This site asks a binder to reconcile different kinds of chemistry. Nonpolar side chains sit among acidic and basic ones along its helices, and neighbouring loops expose backbone groups, so covering the hydrophobic surface risks cutting polar atoms off from water. The target is a Spy/CpxP family protein refolding chaperone from Paraburkholderia.

Target sequence, possibly one domain of the protein: MKELHAELKITPAEEDQWAKVADVMRNHAKTVDDLIQRRHDNAQQQNAVENLQSWNEIARANAEGSKAMLDAFSALYTSMPDSQKKLADAAFRPTEAHTK

Starting design, a 94-residue minibinder: SSNADYLVDILIEMFLGGPEVLQALRGVDFDDPEAARKKAQGANFSPIQNRAADRIIEAAANSPRVREIGRKLRNGEISPFEASLLLMRFFLRQ

The predicted pose of the binder on its target:
Amino acid sequence: MKELHAELKITPAEEDQWAKVADVMRNHAKTVDDLIQRRHDNAQQQNAVENLQSWNEIARANAEGSKAMLDAFSALYTSMPDSQKKLADAAFRPTEAHTK
Amino acid sequence: SSNADYLVDILIEMFLGGPEVLQALRGVDFDDPEAARKKAQGANFSPIQNRAADRIIEAAANSPRVREIGRKLRNGEISPFEASLLLMRFFLRQ
């Protein structure tokens, strides 16, 4: 399997923006991992409200990570030439046409 | 190095594709990788979703922990969203 970087044909001029996308994803993953670990560690001591609070923290962190990823990827995408944008668009598109 | 780049690819794929892949594969027995692969092939996934599916199926073949996540998903103990987070965590910790 080719790396996603290679599949999108990230150019040398785009490497700094790609690095930002990568950093956003790494930071998001670390944040979620930490929250899941804390939820796991506290599971036997939490009442129902505290349980829901820990879930809410994870949901909020995921929304924030999605926003950060959107911002970083949009900056990269905006800088891409049209042929490269088509490759990126195809990477998100279902592999078969929808008729309905 | 190449390992760090590989991890980033997996994390992006899981974030972007994981939840919908796990929703579509909810009923699949991840103890049977061939069945999982056939279901994924018929699912009309995007290339990113196919990459996420490939990562999940390969991990299930090699890890009892991933198969356990799959069984919890199939049993309704966790949602596809929860399963995607647990899988992202699994990959992060490898």

All structures and outcomes here are model predictions rather than experimental measurements. Each variant is built on the current lead, the best design so far, which at first is the starting design.

## Variant 1: F15S and M88I

In binder helix 1, F15 rests against target M25, H28, S66 and M69, while M88 in helix 5 meets target A29 and V32. Together, F15S and M88I are predicted to diminish binding sharply. S15 only grazes target H28, and I88 keeps A29 but loses V32. Removing the aromatic ring probably uncovers hydrophobic surface, though either mutation may contribute.

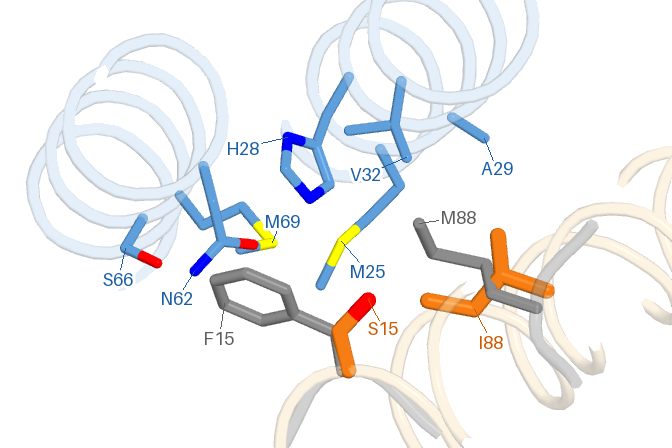
F15S and M88I, with old side chains in gray, new ones in orange, and target residues including M25, H28, A29, V32 and M69 in blue. Here and below, any dashes link polar atoms that lie close in one sampled model; the text counts only contacts that most of the models share.

## Variant 2: L11I and R93Q

L11I alters a helix 1 leucine touching target M25 and A29. R93Q replaces a helix 5 arginine that forms a salt bridge with target D33 and a hydrogen bond with Q37. This variant is expected to be a much weaker binder. I11 reaches only target M25, and Q93 has no lasting partner. Lost charge pairing and altered branching are both plausible causes.

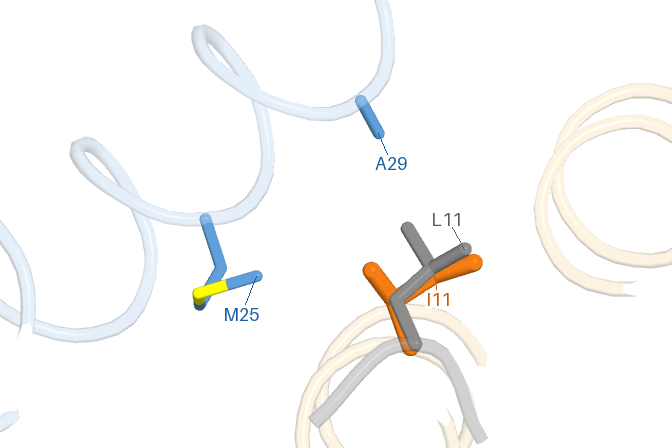
L11I beside target M25 and A29.

## Variant 3: F15S and R93K

F15S removes the binder's ring from the patch around target M25 and M69, and R93K swaps the arginine facing target D33 and Q37. The modelled interface deteriorates badly. K93 preserves the salt bridge but not the hydrogen bond, while S15 merely brushes target H28 and M69. The missing ring is a likely culprit, although its effect is not isolated.

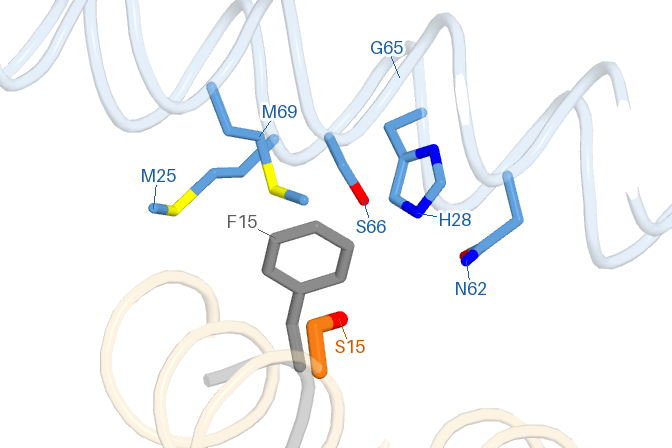
F15S among target M25, H28, N62, G65, S66 and M69.

## Variant 4: L16Q and N44S

Binder L16, in helix 1, lies against target F92, and the binder's loop residue N44 touches target E96. With L16Q and N44S, the design is predicted to bind far worse. S44 hydrogen-bonds to the backbone of target T95 and A97, but Q16 makes no stable contact, the binder shifts, and its I12 parts from target W18. The new bonds apparently cannot repay the lost hydrophobic packing.

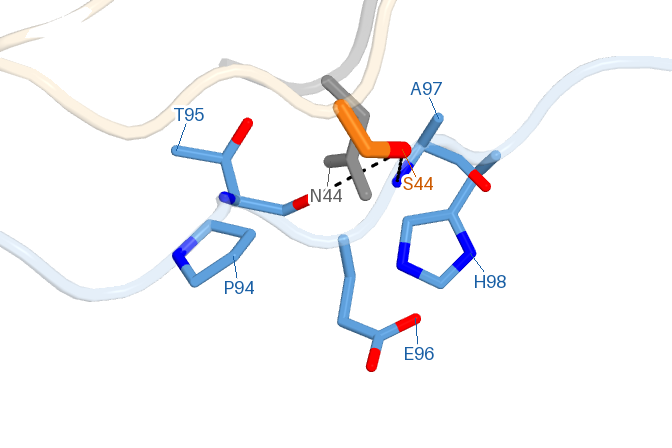
N44S alongside target P94 through H98.

## Variant 5: R89K and R93K

R89K and R93K exchange helix 5 arginines for lysines. Each arginine pairs with target D33 and hydrogen-bonds to Q37, and binder R89 also leans on target I36. A large drop in binding is predicted, and the binder can no longer be placed reliably. Since the charge is unchanged, the reach and hydrogen-bonding geometry of arginine's guanidinium group probably matter.

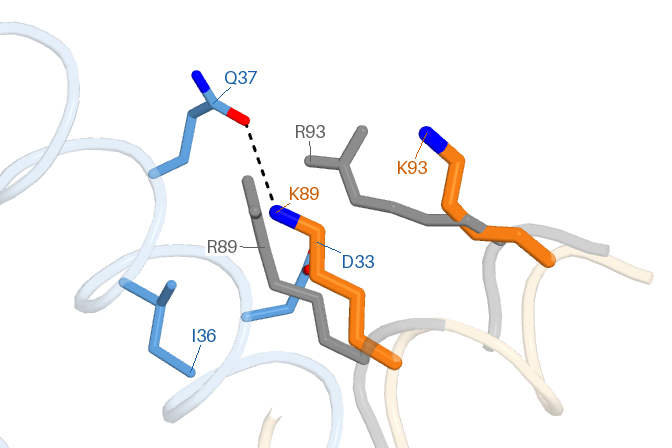
R89K and R93K opposite target D33, I36 and Q37.

## Variant 6: F45V

F45V changes a binder loop residue that hydrogen-bonds to target T95 through its backbone. The mutation is predicted to diminish binding. V45 retains the backbone-to-backbone bond, but the other bonding to T95 disappears, as does binder N44's contact with target E96. Valine branches close to the main chain and may act indirectly, by reshaping the loop.

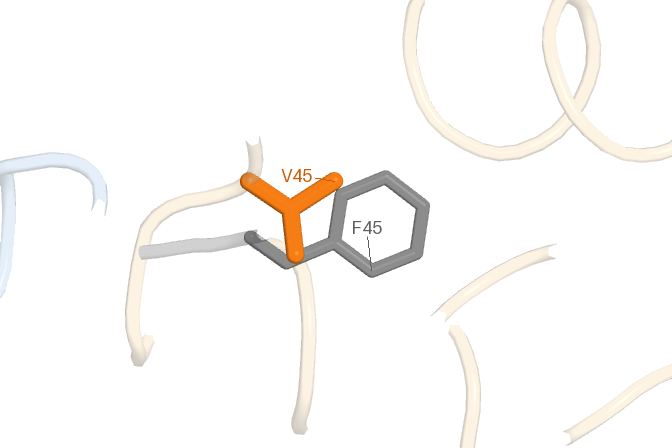
F45V, with no target residue near enough to be drawn.

## Variant 7: D5Y and N44Y

D5Y and N44Y put tyrosines into binder loops, where D5 has no regular target partner and N44 touches target E96. The result is expected to be a far weaker binder. No dependable bound arrangement emerges, so contacts cannot show which mutation is responsible or why.

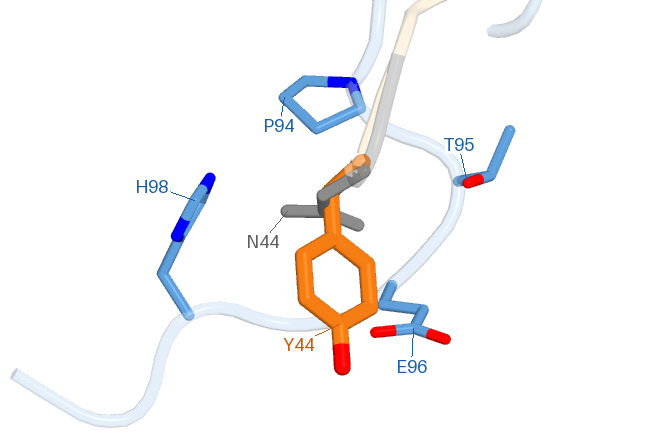
N44Y, overlaid on the earlier design's pose, near target P94, T95, E96 and H98.

## Variant 8: D5S and F81R

D5S changes the same unengaged binder aspartate, and F81R replaces a helix 5 ring lying against target W55 and N62. The modelled interface deteriorates severely, leaving the binder's position uncertain. Trading aromatic packing for a charge that is costly to bury could explain this, though D5S may share the blame.

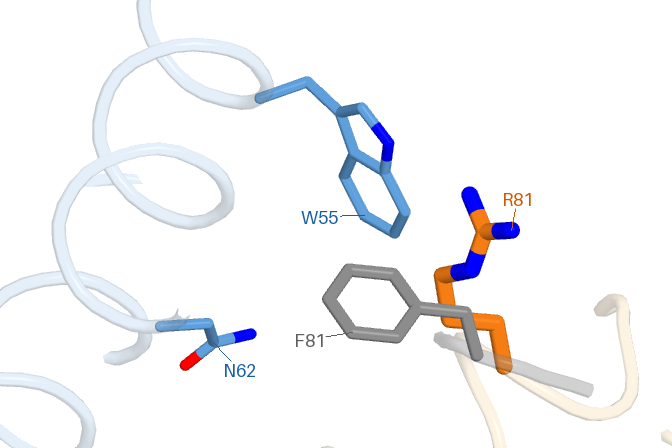
F81R next to target W55 and N62.

## Variant 9: L85R and R89N

In binder helix 5, L85 touches target V32, and R89 engages target D33, I36 and Q37. The combination of L85R and R89N is predicted to bind much worse. R85 stays on target V32 and hydrogen-bonds to H28, while N89 hydrogen-bonds to target D33 without a salt bridge. Binder F81 also leaves target W55. The new contacts seem a poor exchange for the lost ion pair and aromatic packing.

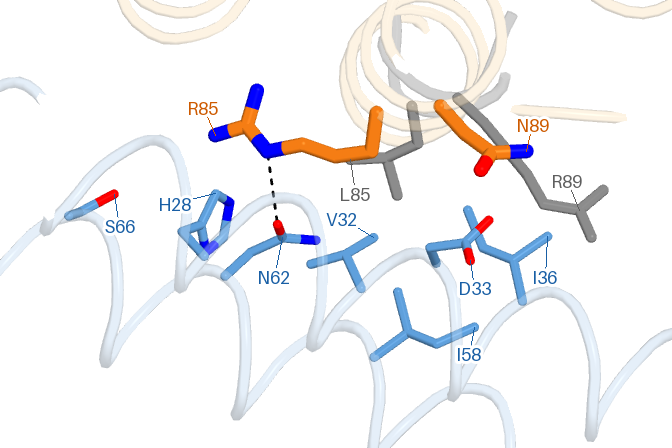
L85R and R89N with target residues including H28, V32, D33 and I36.

## Variant 10: R89L

R89L alone puts a nonpolar side chain where the binder's arginine meets target D33, I36 and Q37. It is predicted to diminish binding greatly, and the complex has no trustworthy geometry. Leucine offers neither a salt bridge nor a side-chain hydrogen bond, which suggests that these interactions help anchor helix 5.

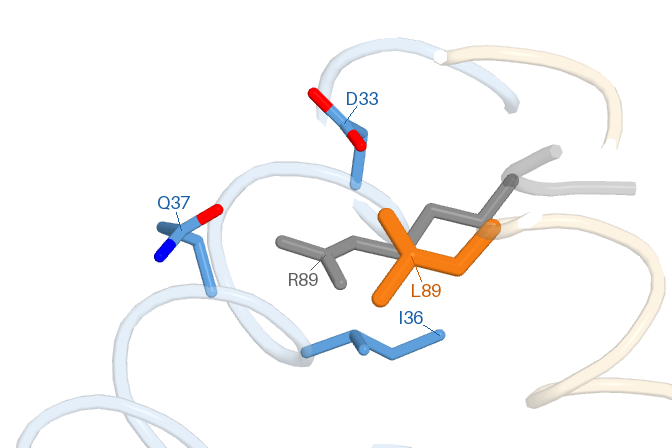
R89L facing target D33, I36 and Q37.

## Variant 11: M88Q

M88Q places an amide where the binder's methionine touches target A29 and V32. Predicted binding is essentially unchanged, and the current lead stays. Q88 still contacts target A29, while target L4 loses binder D9 and gains binder I48. Glutamine is about as long and flexible as methionine, which may be why it is tolerated.

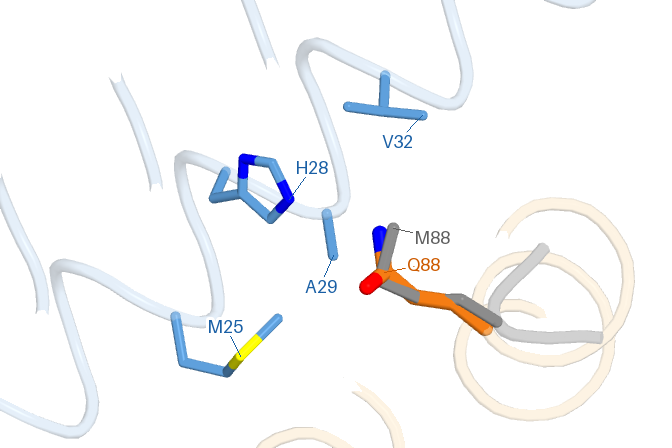
M88Q near target M25, H28, A29 and V32.

## Variant 12: F15W

F15W enlarges the binder ring that sits on target M25, H28, S66 and M69. This design is expected to be a weaker binder. W15 keeps those neighbours and adds target G65, so the contacts do not explain the decline. Perhaps the bulkier indole fits with some strain.

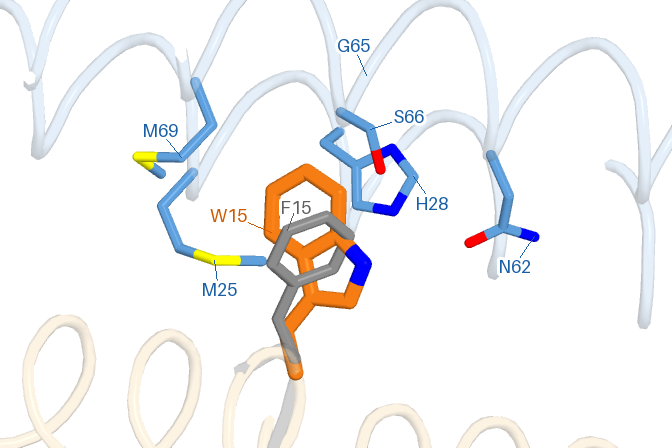
F15W amid target M25, H28, N62, G65, S66 and M69.

## Variant 13: L92Y

L92Y introduces an aromatic ring in binder helix 5, where leucine touches target A29 and D33. The mutation is predicted to boost binding, and this variant becomes the current lead. Y92 keeps those contacts and extends to target K30. Elsewhere, binder N44 gains hydrogen bonds to the backbone of target T95 and A97, and binder L86 meets target I36. Tyrosine plausibly suits this spot because its ring can cover lysine's hydrocarbon stem while its hydroxyl tolerates charged surroundings.

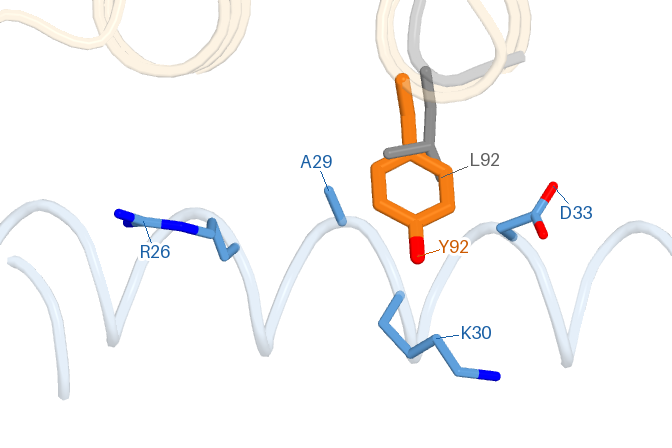
L92Y beside target R26, A29, K30 and D33.

## Variant 14: A43E and N50K

A43E and N50K are added to the lead carrying Y92. Binder A43, in helix 2, has no persistent target contact, and N50, in helix 3, only skims target T95. The modelled interface is about as good as before, and neither mutation is kept. K50 hydrogen-bonds to target T95 and E43 brushes T95 and A97, but binder N44 loses its bonds to the backbone of target T95 and E96. Gains and losses may simply cancel.

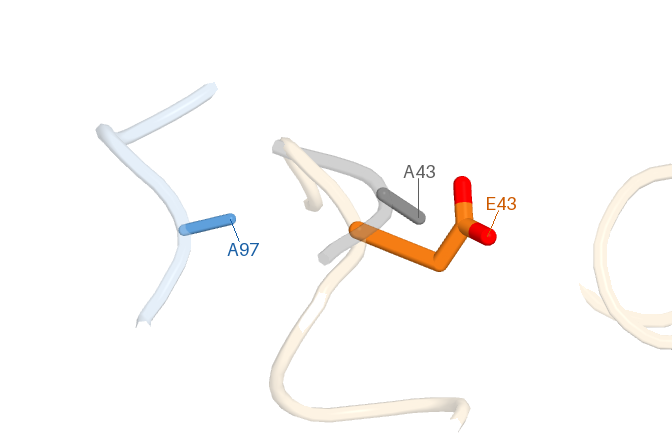
A43E near target A97.

## Variant 15: Y92D

Y92D substitutes a short acidic side chain for the binder ring covering target A29, K30 and D33. The variant is predicted to bind far worse than the current lead. D92 holds on to target A29 but brings negative charge close to D33, and binder R93 loses its hydrogen bond to target Q37. Repulsion probably compounds the loss of packing.

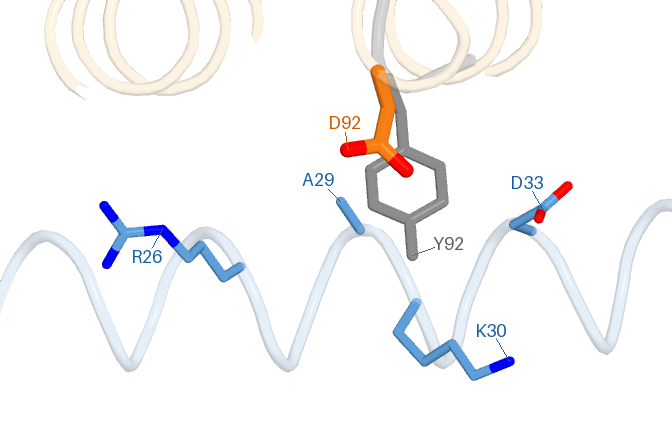
Y92D opposite target R26, A29, K30 and D33.

## Variant 16: A4S

A4S adds a hydroxyl to a loop residue near the binder's N terminus that has no regular contact with the target. Binding is expected to stay about level, so the mutation is not carried forward. S4 is likewise unengaged, which probably explains the indifference. Binder N44 again loses hydrogen bonds to the backbone of target T95 and E96, hinting that they contribute little.

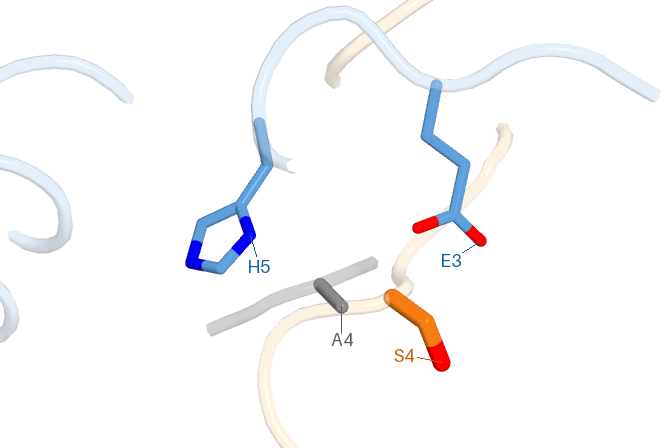
A4S with target E3 and H5.

## Variant 17: F81Y and M88F

In the current lead, binder F81 touches target W55 and N62, and M88 lies against target M25, H28 and A29. With F81Y and M88F, the modelled interface improves, and both join Y92 in the new current lead. Y81 stays on target W55 and hydrogen-bonds to N62, while F88 adds target V32 to the methionine's contacts. Binder L85 moves from target V32 to W55 and I58. The added hydrogen bond and fuller packing may each help, but neither mutation is tested alone.

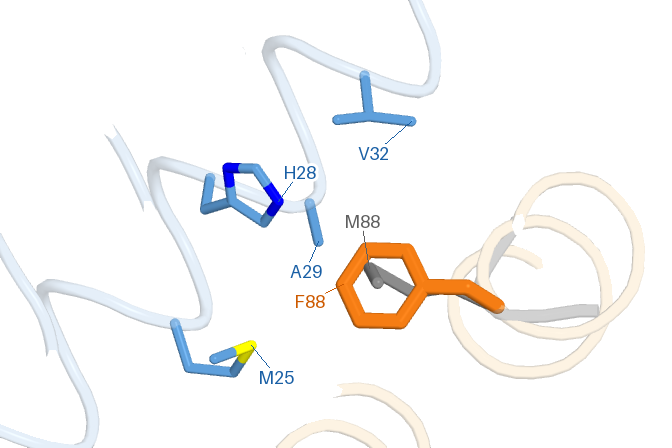
M88F against target M25, H28, A29 and V32.

## Variant 18: L85A

L85A shortens the binder leucine now resting on target W55 and I58. A weaker binder is expected, and the leucine stays. A85 makes only glancing contact with target I36, and binder Y81 loses target W55, although binder E13 gains a hydrogen bond to the backbone of target L4. Leucine likely both fills space and steadies the neighbouring ring.

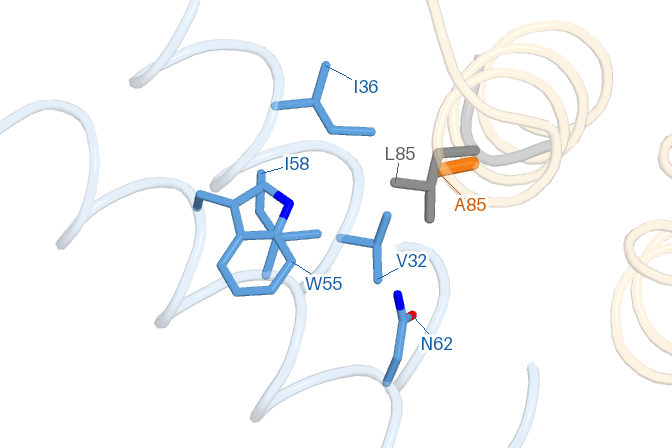
L85A among target V32, I36, W55, I58 and N62.

## Variant 19: R65E

R65E reverses a charge in binder helix 4, at a position with no sustained target contact. The design is predicted to bind about as well as the current lead, which is retained. E65 also finds no partner, presumably because it lies too far from the interface.

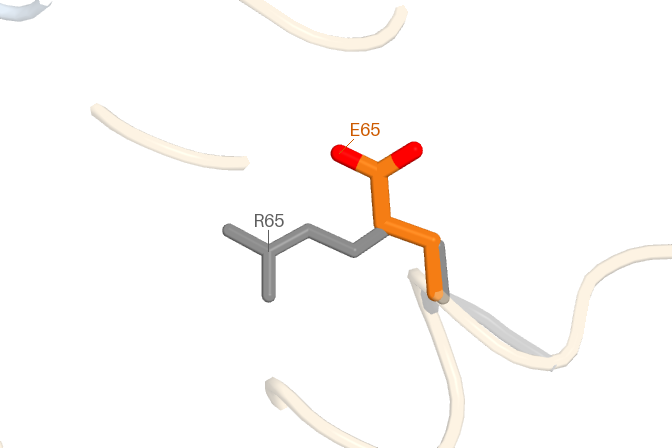
R65E, with no target residue close enough to appear.

## The final design

The best design overall is variant 17, which carries F81Y, M88F and L92Y and is predicted to bind better than the starting design, with a confidently modelled interface.

Final sequence: SSNADYLVDILIEMFLGGPEVLQALRGVDFDDPEAARKKAQGANFSPIQNRAADRIIEAAANSPRVREIGRKLRNGEISPYEASLLLFRFFYRQ

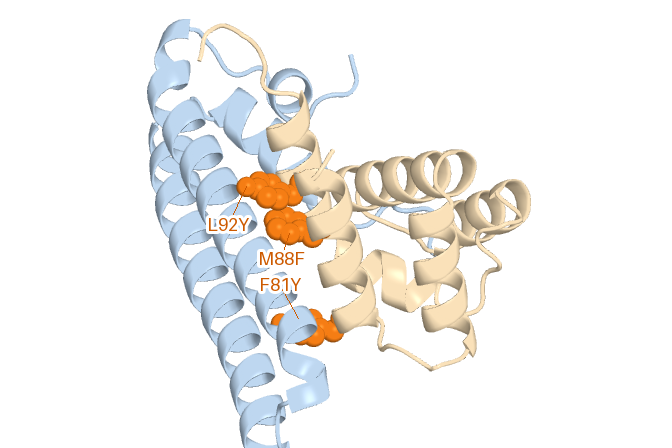
The whole final complex, with the target in pale blue, the binder in pale orange, and side chains that differ from the start as orange spheres.

## What this target wants

The predictions favor a hydrophobic face on binder helix 1, where V8, L11, I12, F15 and L16 cover the region around target M25, M69 and F92. Phenylalanine is the best residue tried at binder position 15, outperforming tryptophan and the serine-containing variants.

On binder helix 5, they favor large nonpolar or aromatic side chains: Y81 and L85 at target W55, F88 over target A29 and V32, and Y92 reaching target K30. Y92 helps on its own, whereas Y81 and F88 are supported only as a pair, and position 88 also tolerates glutamine. Arginines at binder positions 89 and 93 complement target D33 and Q37, with the clearest evidence for 89. In the binder loop that bonds to target T95, phenylalanine is preferred to valine at position 45.

The predictions argue against acidic charge at binder position 92, against trimming L85 and against replacing R89. Paired mutations also cast doubt on arginine at 81 or 85 and glutamine at 16, where the target presents nonpolar surface. New hydrogen bonds appear worthwhile only when the existing packing and salt bridges survive.